Designing a nanobody against a uracil-DNA glycosylase-like protein

The target was a uracil-DNA glycosylase-like domain-containing protein from an Opitutae bacterium.

Target sequence: MGNILNWRPRHGQAYGNRPPTPEEMNFCLPYLRSQIEIVGPRVLIALGKTATDGLLGHDPKRRLSDCRGNWFEFNGIPLMVTYHPSYLLHNPSKASKRKVWEDMLMVMEKLEMPISEKQRGFFL

Starting nanobody, numbered sequentially rather than by an antibody scheme: QVQLQESGGGLVQAGGSLRLSCAASGNTNTLGRMGWYRQAPGKEREFVAGIRFRSTEYADSVKGRFTISRDNAKNTVYLQMNSLKPEDTAVYYCAAESVISRETYWGQGTQVTVSS

Predicted complex (target, then binder):
């Protein structure tokens, strides 16, 4: 099992219904960097637009559909971007689930985990 | 679609060295394991070396003489071949496997000829 850290910002001190402001994100960044340094993960996974912007910087023009499934970097650690779980609640098709699963397959390969033929085929 | 292009083959005397390159182009973001195979005349294609993100694997016949490496920024895999022997003479093929589909992509091959 590889070292994986799934990060999402907490905003409003609760699981609120709005994205955090850039100021709120900047306030959280030092704590996130400290958590990463203590845990020492091999791979990071950003779940959704808000998490992606928190790690790569705020960009109102960034579309998650253009970023997911690609490798980025945060503090020298490989970063995979994928959809937030709520995306699948609102878009429950096999195609949507397949996209997220493909992103996870890329993480598993990066960690050099074994991937079975059954796992490779989920949501096809 | 992924295309693989090998280069660096040629004629070399026994004991010499060659470095093969394999550049991947197209939809390369889903590639995982990459590697080299070779086929001598009248023989079956055999595994030479493979590389994932970090870990490498070698056929016993080339351990200690060949080194595989990968430059992910250039989507390129290299095979450094040292202490070459006449039995290393073959067409060398680059291969890459899709993480998503297990589909294997092959290059067209590059000839390596080792003379005594």

All structures and binding outcomes described here were predicted by computer, and none was measured in a laboratory.

The first candidate carried G32->A + R33->L in the nanobody's CDR1. By the model, it was less likely to bind than the starting design, which remained the baseline. Both original residues had only grazed target E109, and the edited nanobody could not be placed reliably on the target. Losing a positive charge near that glutamate may have hurt, as may replacing a flexible glycine, but the two effects could not be separated.

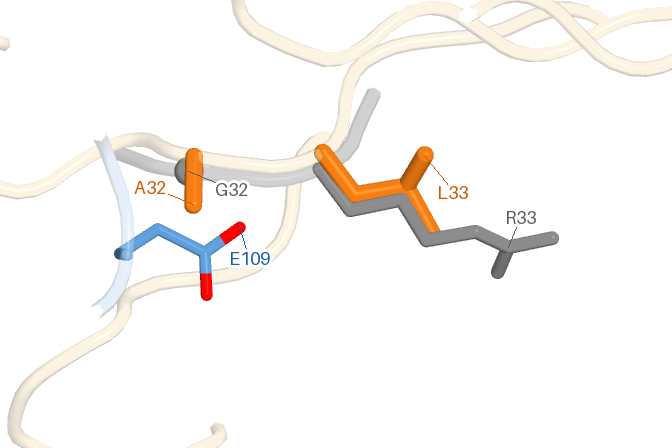
G32->A + R33->L near target E109, with old side chains in gray, new ones in orange and target residues in blue. Here and below, any dashes link polar atoms that lie close in one sampled model; the description keeps to bonds found in a majority of the models.

Next came F53->W + E103->A, in CDR2 and CDR3 respectively. This candidate was predicted to be more likely to bind and became the baseline. Binder F53 had rested against target K110 and E112. The tryptophan lay against E109 and K110 instead and kept the backbone hydrogen bond to E112. Binder position 103 made no lasting contact before or after. A broader ring may cover the aliphatic stems of those helix side chains better, and removing an acid may suit a site rich in glutamates, but neither edit was tested alone.

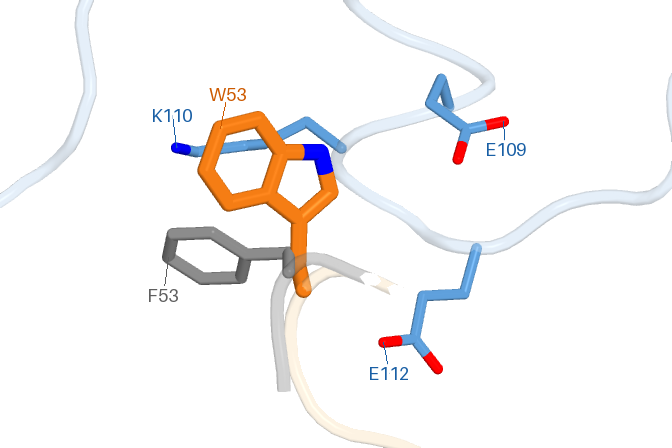
F53->W with target E109, K110 and E112.

T104->I, in CDR3, left the nanobody about as likely to bind in the model, and it was not kept. Neither side chain held a stable contact with the target. Nearby, binder I100 gained packing against target L105 and lost its backbone hydrogen bond to target R98, a rearrangement that brought no clear net benefit.

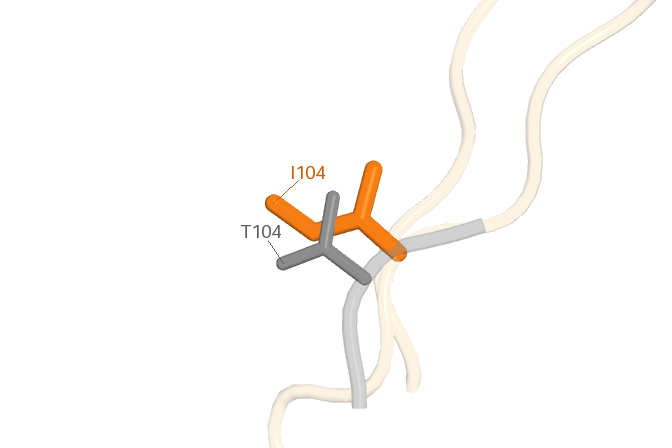
T104->I, with no target residue near enough to be drawn.

S98->A, also in CDR3, made the nanobody far more likely to bind, by the model, and was carried into the new baseline. The serine had brushed target R120, whereas the alanine had no steady partner. Elsewhere, binder I100 again traded its backbone hydrogen bond to target R98 for packing on L105. Binder V99 lost its own contact with L105, and binder N29 lost a hydrogen bond to target N70. These contacts did not explain the gain, since the same I100 shift had accompanied T104->I without benefit. Removing the hydroxyl may have favored a useful shape of the loop.

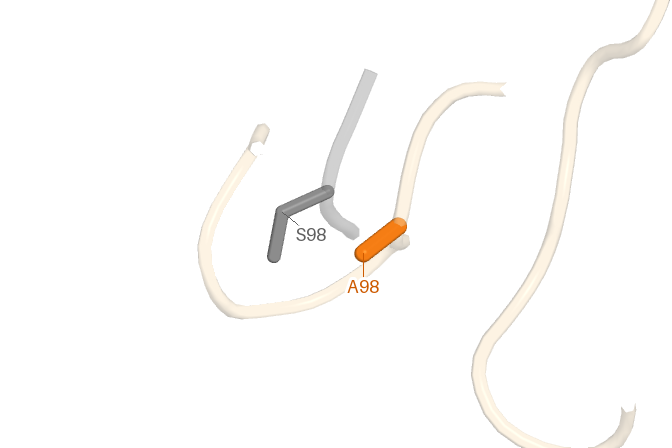
S98->A, with no target residue close enough to show.

The following candidate combined R52->Y + V99->Q, in CDR2 and CDR3. The model rated it far less likely to bind, and the baseline stood. Binder R52 had formed a salt bridge with target E109 and leaned on E112. Binder V99 had packed against target M106 and E109, with a backbone hydrogen bond to R120. No trustworthy pose emerged after the edits. One removed a charge pair and the other put a polar amide into a packing position, so this candidate alone could not show which mattered.

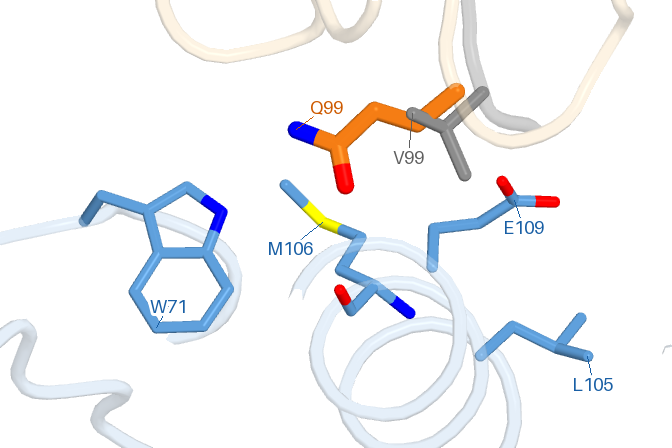
V99->Q among target W71, L105, M106 and E109.

With S55->R in CDR2, the nanobody was far less likely to bind by the model, so serine was retained. The serine had hydrogen-bonded to target E112 through both its backbone and its side chain. Arginine preserved the backbone bond and replaced the other with a salt bridge, which on paper looked attractive. The contacts therefore did not account for the drop. One possibility is that a short hydroxyl holds this carboxylate at little cost, while a long, flexible arginine must give up both water and freedom of motion.

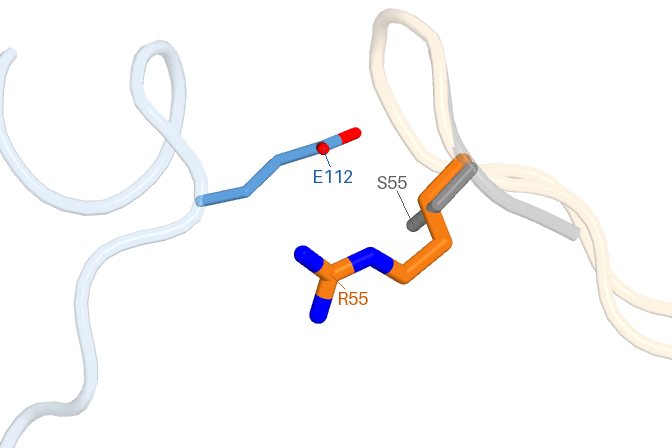
S55->R beside target E112.

The neighboring CDR2 edit, R54->M, made no appreciable difference to the predicted likelihood of binding and was set aside. Arginine had donated a backbone hydrogen bond to target E112 while sitting near the like charge of target R42. Methionine kept that bond, removed the repulsion and added packing on E112. Since these apparent improvements changed little, the position probably contributed mainly through its backbone.

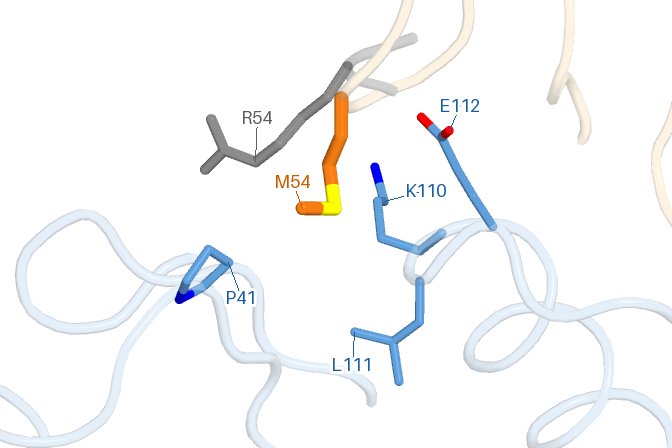
R54->M with target P41, K110, L111 and E112.

R102->K in CDR3 gave a candidate that the model judged less likely to bind, and the baseline kept its arginine. That residue had formed a salt bridge with target E117 and lain against target R120 despite their shared charge. Lysine also made the salt bridge, and it packed on both residues, so no lost contact explained the result. The flat guanidinium group of arginine can stack on another arginine and offer a carboxylate paired hydrogen bonds, which may be why charge alone was not enough.

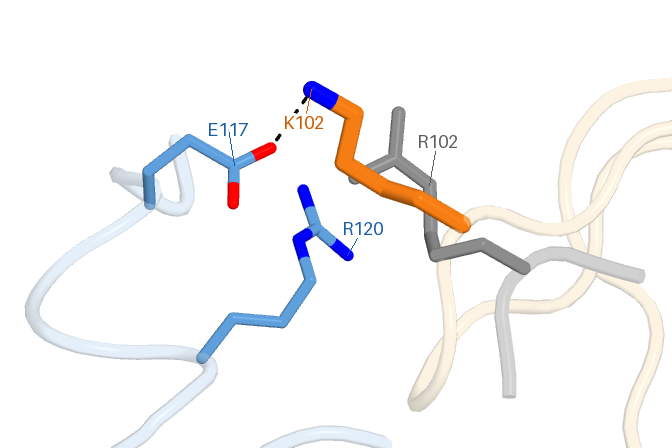
R102->K with target E117 and R120.

G32->K, a single edit in CDR1, was computed to make the nanobody far less likely to bind and was dropped. Glycine had scarcely reached target E109. Lysine packed against it but formed no salt bridge, despite the opposite charges. The position may have had little room for a side chain, or the loop may have needed backbone angles that glycine adopts most easily. Either reading also fitted the earlier candidate containing G32->A.

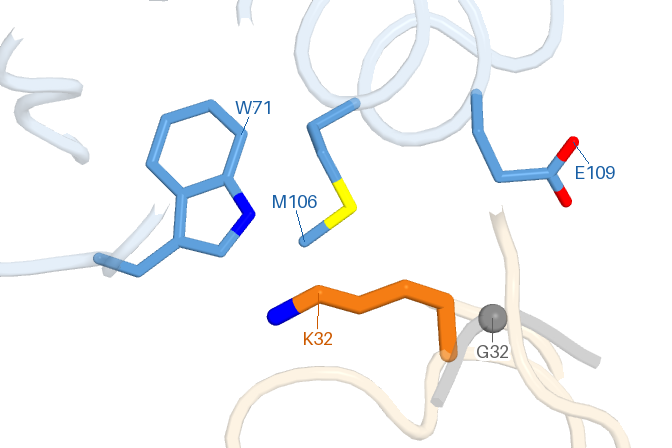
G32->K near target W71, M106 and E109.

G32->R + I100->N altered CDR1 and CDR3 together. By the model, this candidate was far less likely to bind, and neither edit was kept. In the baseline, binder G32 had lightly touched target E109, while binder I100 had nestled against E102, L105 and M106 on a target helix. The candidate had no dependable pose from which to read new contacts. Bulk at position 32 and lost hydrophobic packing at position 100 were both plausible causes.

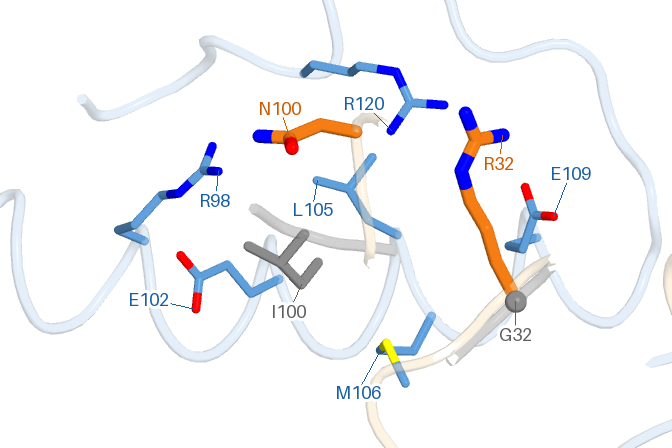
G32->R + I100->N laid onto the baseline's pose, with target R98, E102, L105, M106, E109 and R120.

I100->K changed that CDR3 position alone. The nanobody became far less likely to bind in the model, and isoleucine stayed. Lysine still packed on target E102 and M106, and it gained a salt bridge to E102 and a backbone hydrogen bond to R98. However, it lost the contact with L105 and brought its charge close to target R68. The surroundings shifted too: binder N29 regained its bond to target N70, binder V99 returned to L105, and binder R102 moved its packing from target R120 to E117. The new polar contacts apparently could not replace a branched hydrocarbon seated against leucine and methionine.

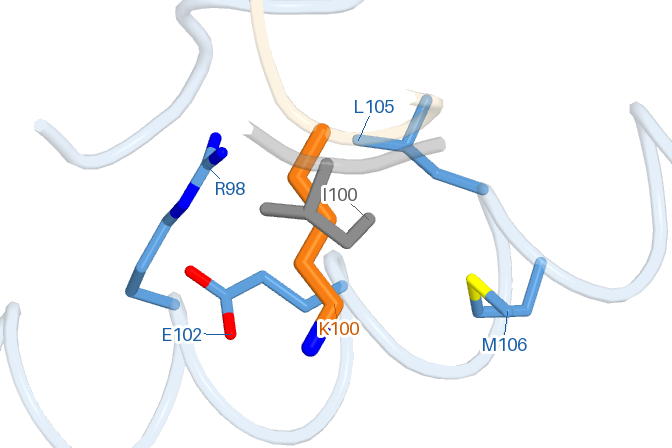
I100->K with target R98, E102, L105 and M106.

I100->R placed another basic residue there. It too was far less likely to bind than the baseline, by the model, and was discarded. Arginine hydrogen-bonded to the backbone of target G69 and, through its own backbone, to R98. It also approached the like charge of R68, and of isoleucine's packing partners it kept only E102. Binder R33, V99 and R102 picked up contacts with target E109, L105 and E117 respectively, without rescuing the candidate. Together, the substitutions at position 100 suggested that this patch preferred a nonpolar side chain.

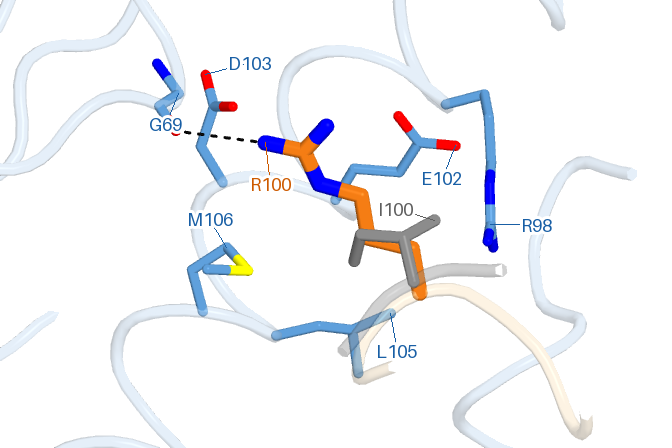
I100->R with target G69, R98, E102, D103, L105 and M106.

Back in CDR2, R54->K was modelled as about equally likely to bind, leaving the baseline unchanged. Lysine maintained the backbone hydrogen bond to target E112, and the close approach to target R42 disappeared. As with methionine, relieving that repulsion brought no evident reward, which supported the view that the main chain did the work here.

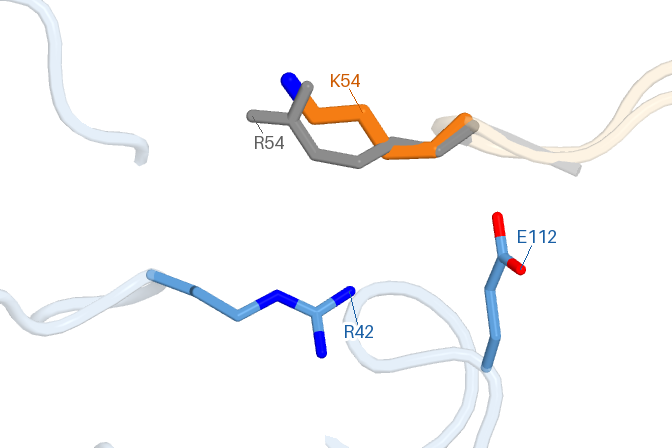
R54->K with target R42 and E112.

T30->S in CDR1 left the nanobody neither clearly more nor clearly less likely to bind, by the model, and was not adopted. Threonine and serine both made only glancing contact with target M106. The methyl group that distinguishes them seemed to contribute little.

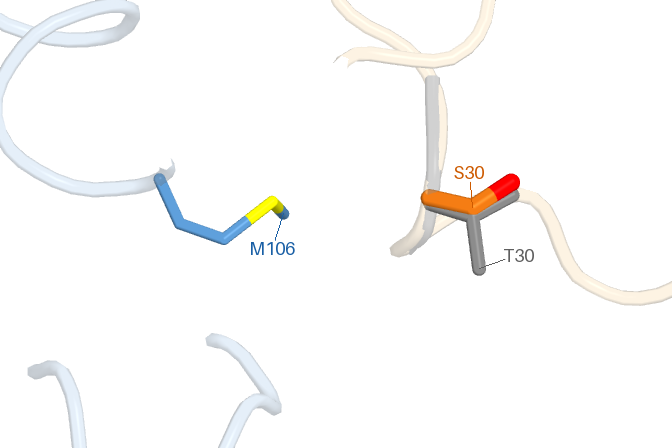
T30->S near target M106.

R52->Y was then made by itself in CDR2. The model found this candidate far less likely to bind, and the baseline held. Tyrosine could not reproduce the arginine's salt bridge to target E109, and without a reliable pose the fate of the packing on E112 was unknown. This edit alone was enough to cause a large loss like that of R52->Y + V99->Q, which pointed to the charge pair as an anchor. It did not show that V99->Q was harmless.

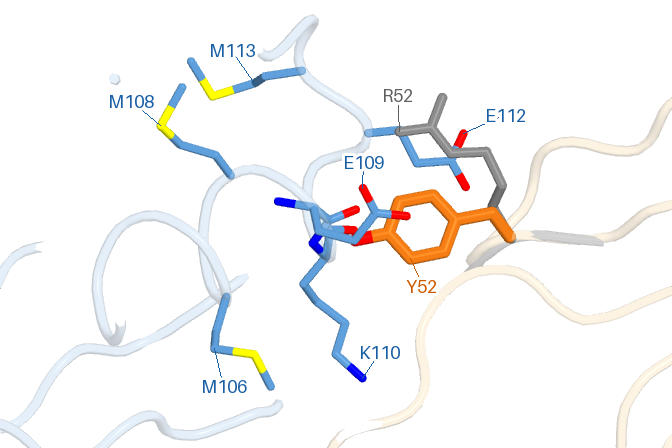
R52->Y laid onto the baseline's pose, with target M106, M108, E109, K110, E112 and M113.

With N29->S in CDR1, the predicted likelihood of binding stayed about level, and the edit was not carried forward. Asparagine had skimmed target N70, W71 and M106, while serine settled against N70. Either small polar residue appeared acceptable at this edge of the interface.

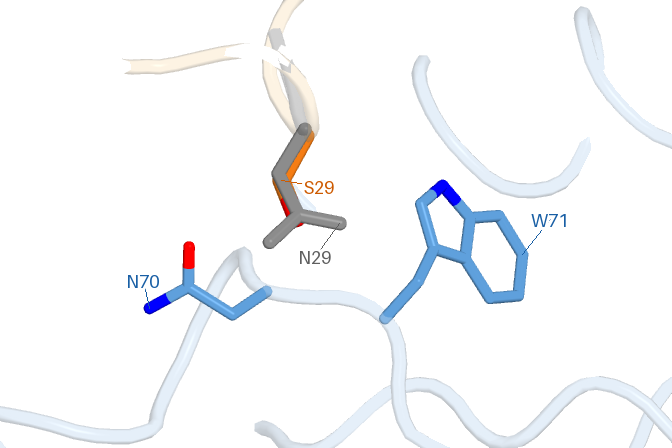
N29->S with target N70 and W71.

The best design overall carried F53->W + S98->A + E103->A. By the model, it was far more likely to bind than the starting nanobody, although its interface was predicted with only moderate confidence.

Final sequence: QVQLQESGGGLVQAGGSLRLSCAASGNTNTLGRMGWYRQAPGKEREFVAGIRWRSTEYADSVKGRFTISRDNAKNTVYLQMNSLKPEDTAVYYCAAEAVISRATYWGQGTQVTVSS

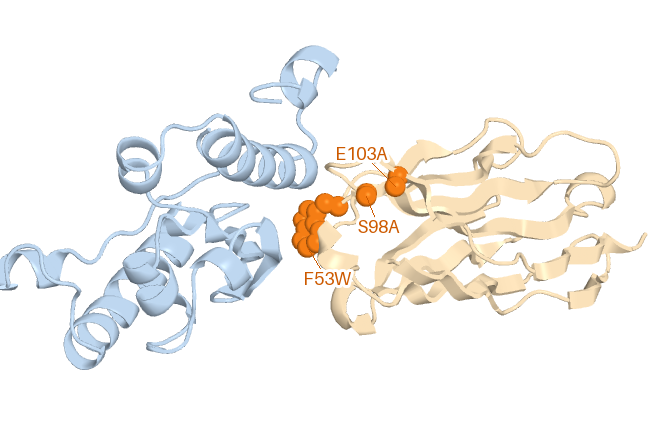
The whole final complex, with the target in pale blue, the nanobody in pale orange and the side chains that differ from the start as orange spheres.

The predictions favored a binder that met target E109 and E112 with a polar CDR2. That meant arginine at binder position 52 for the salt bridge to E109, backbone hydrogen bonds from positions 53 to 55 to E112, and a small hydroxyl side chain at 55. In the final model, binder R33 also paired with E109, and the large aromatic ring of binder W53 lay on target P78 and K110, though its benefit was seen only together with E103->A. In CDR3, the favored design set nonpolar V99 and I100 against the target helix around M106, held alanine at 98, and used arginine at 102 to engage target E117 and R120.

The predictions tolerated the edits tried at binder positions 29, 30, 54 and 104. They argued against replacing glycine at 32, placing a positive charge at 100, or using tyrosine at 52, arginine at 55 or lysine at 102. Although this site was rich in glutamates, the model preferred the existing serine at 55 and isoleucine at 100 to longer side chains that added salt bridges.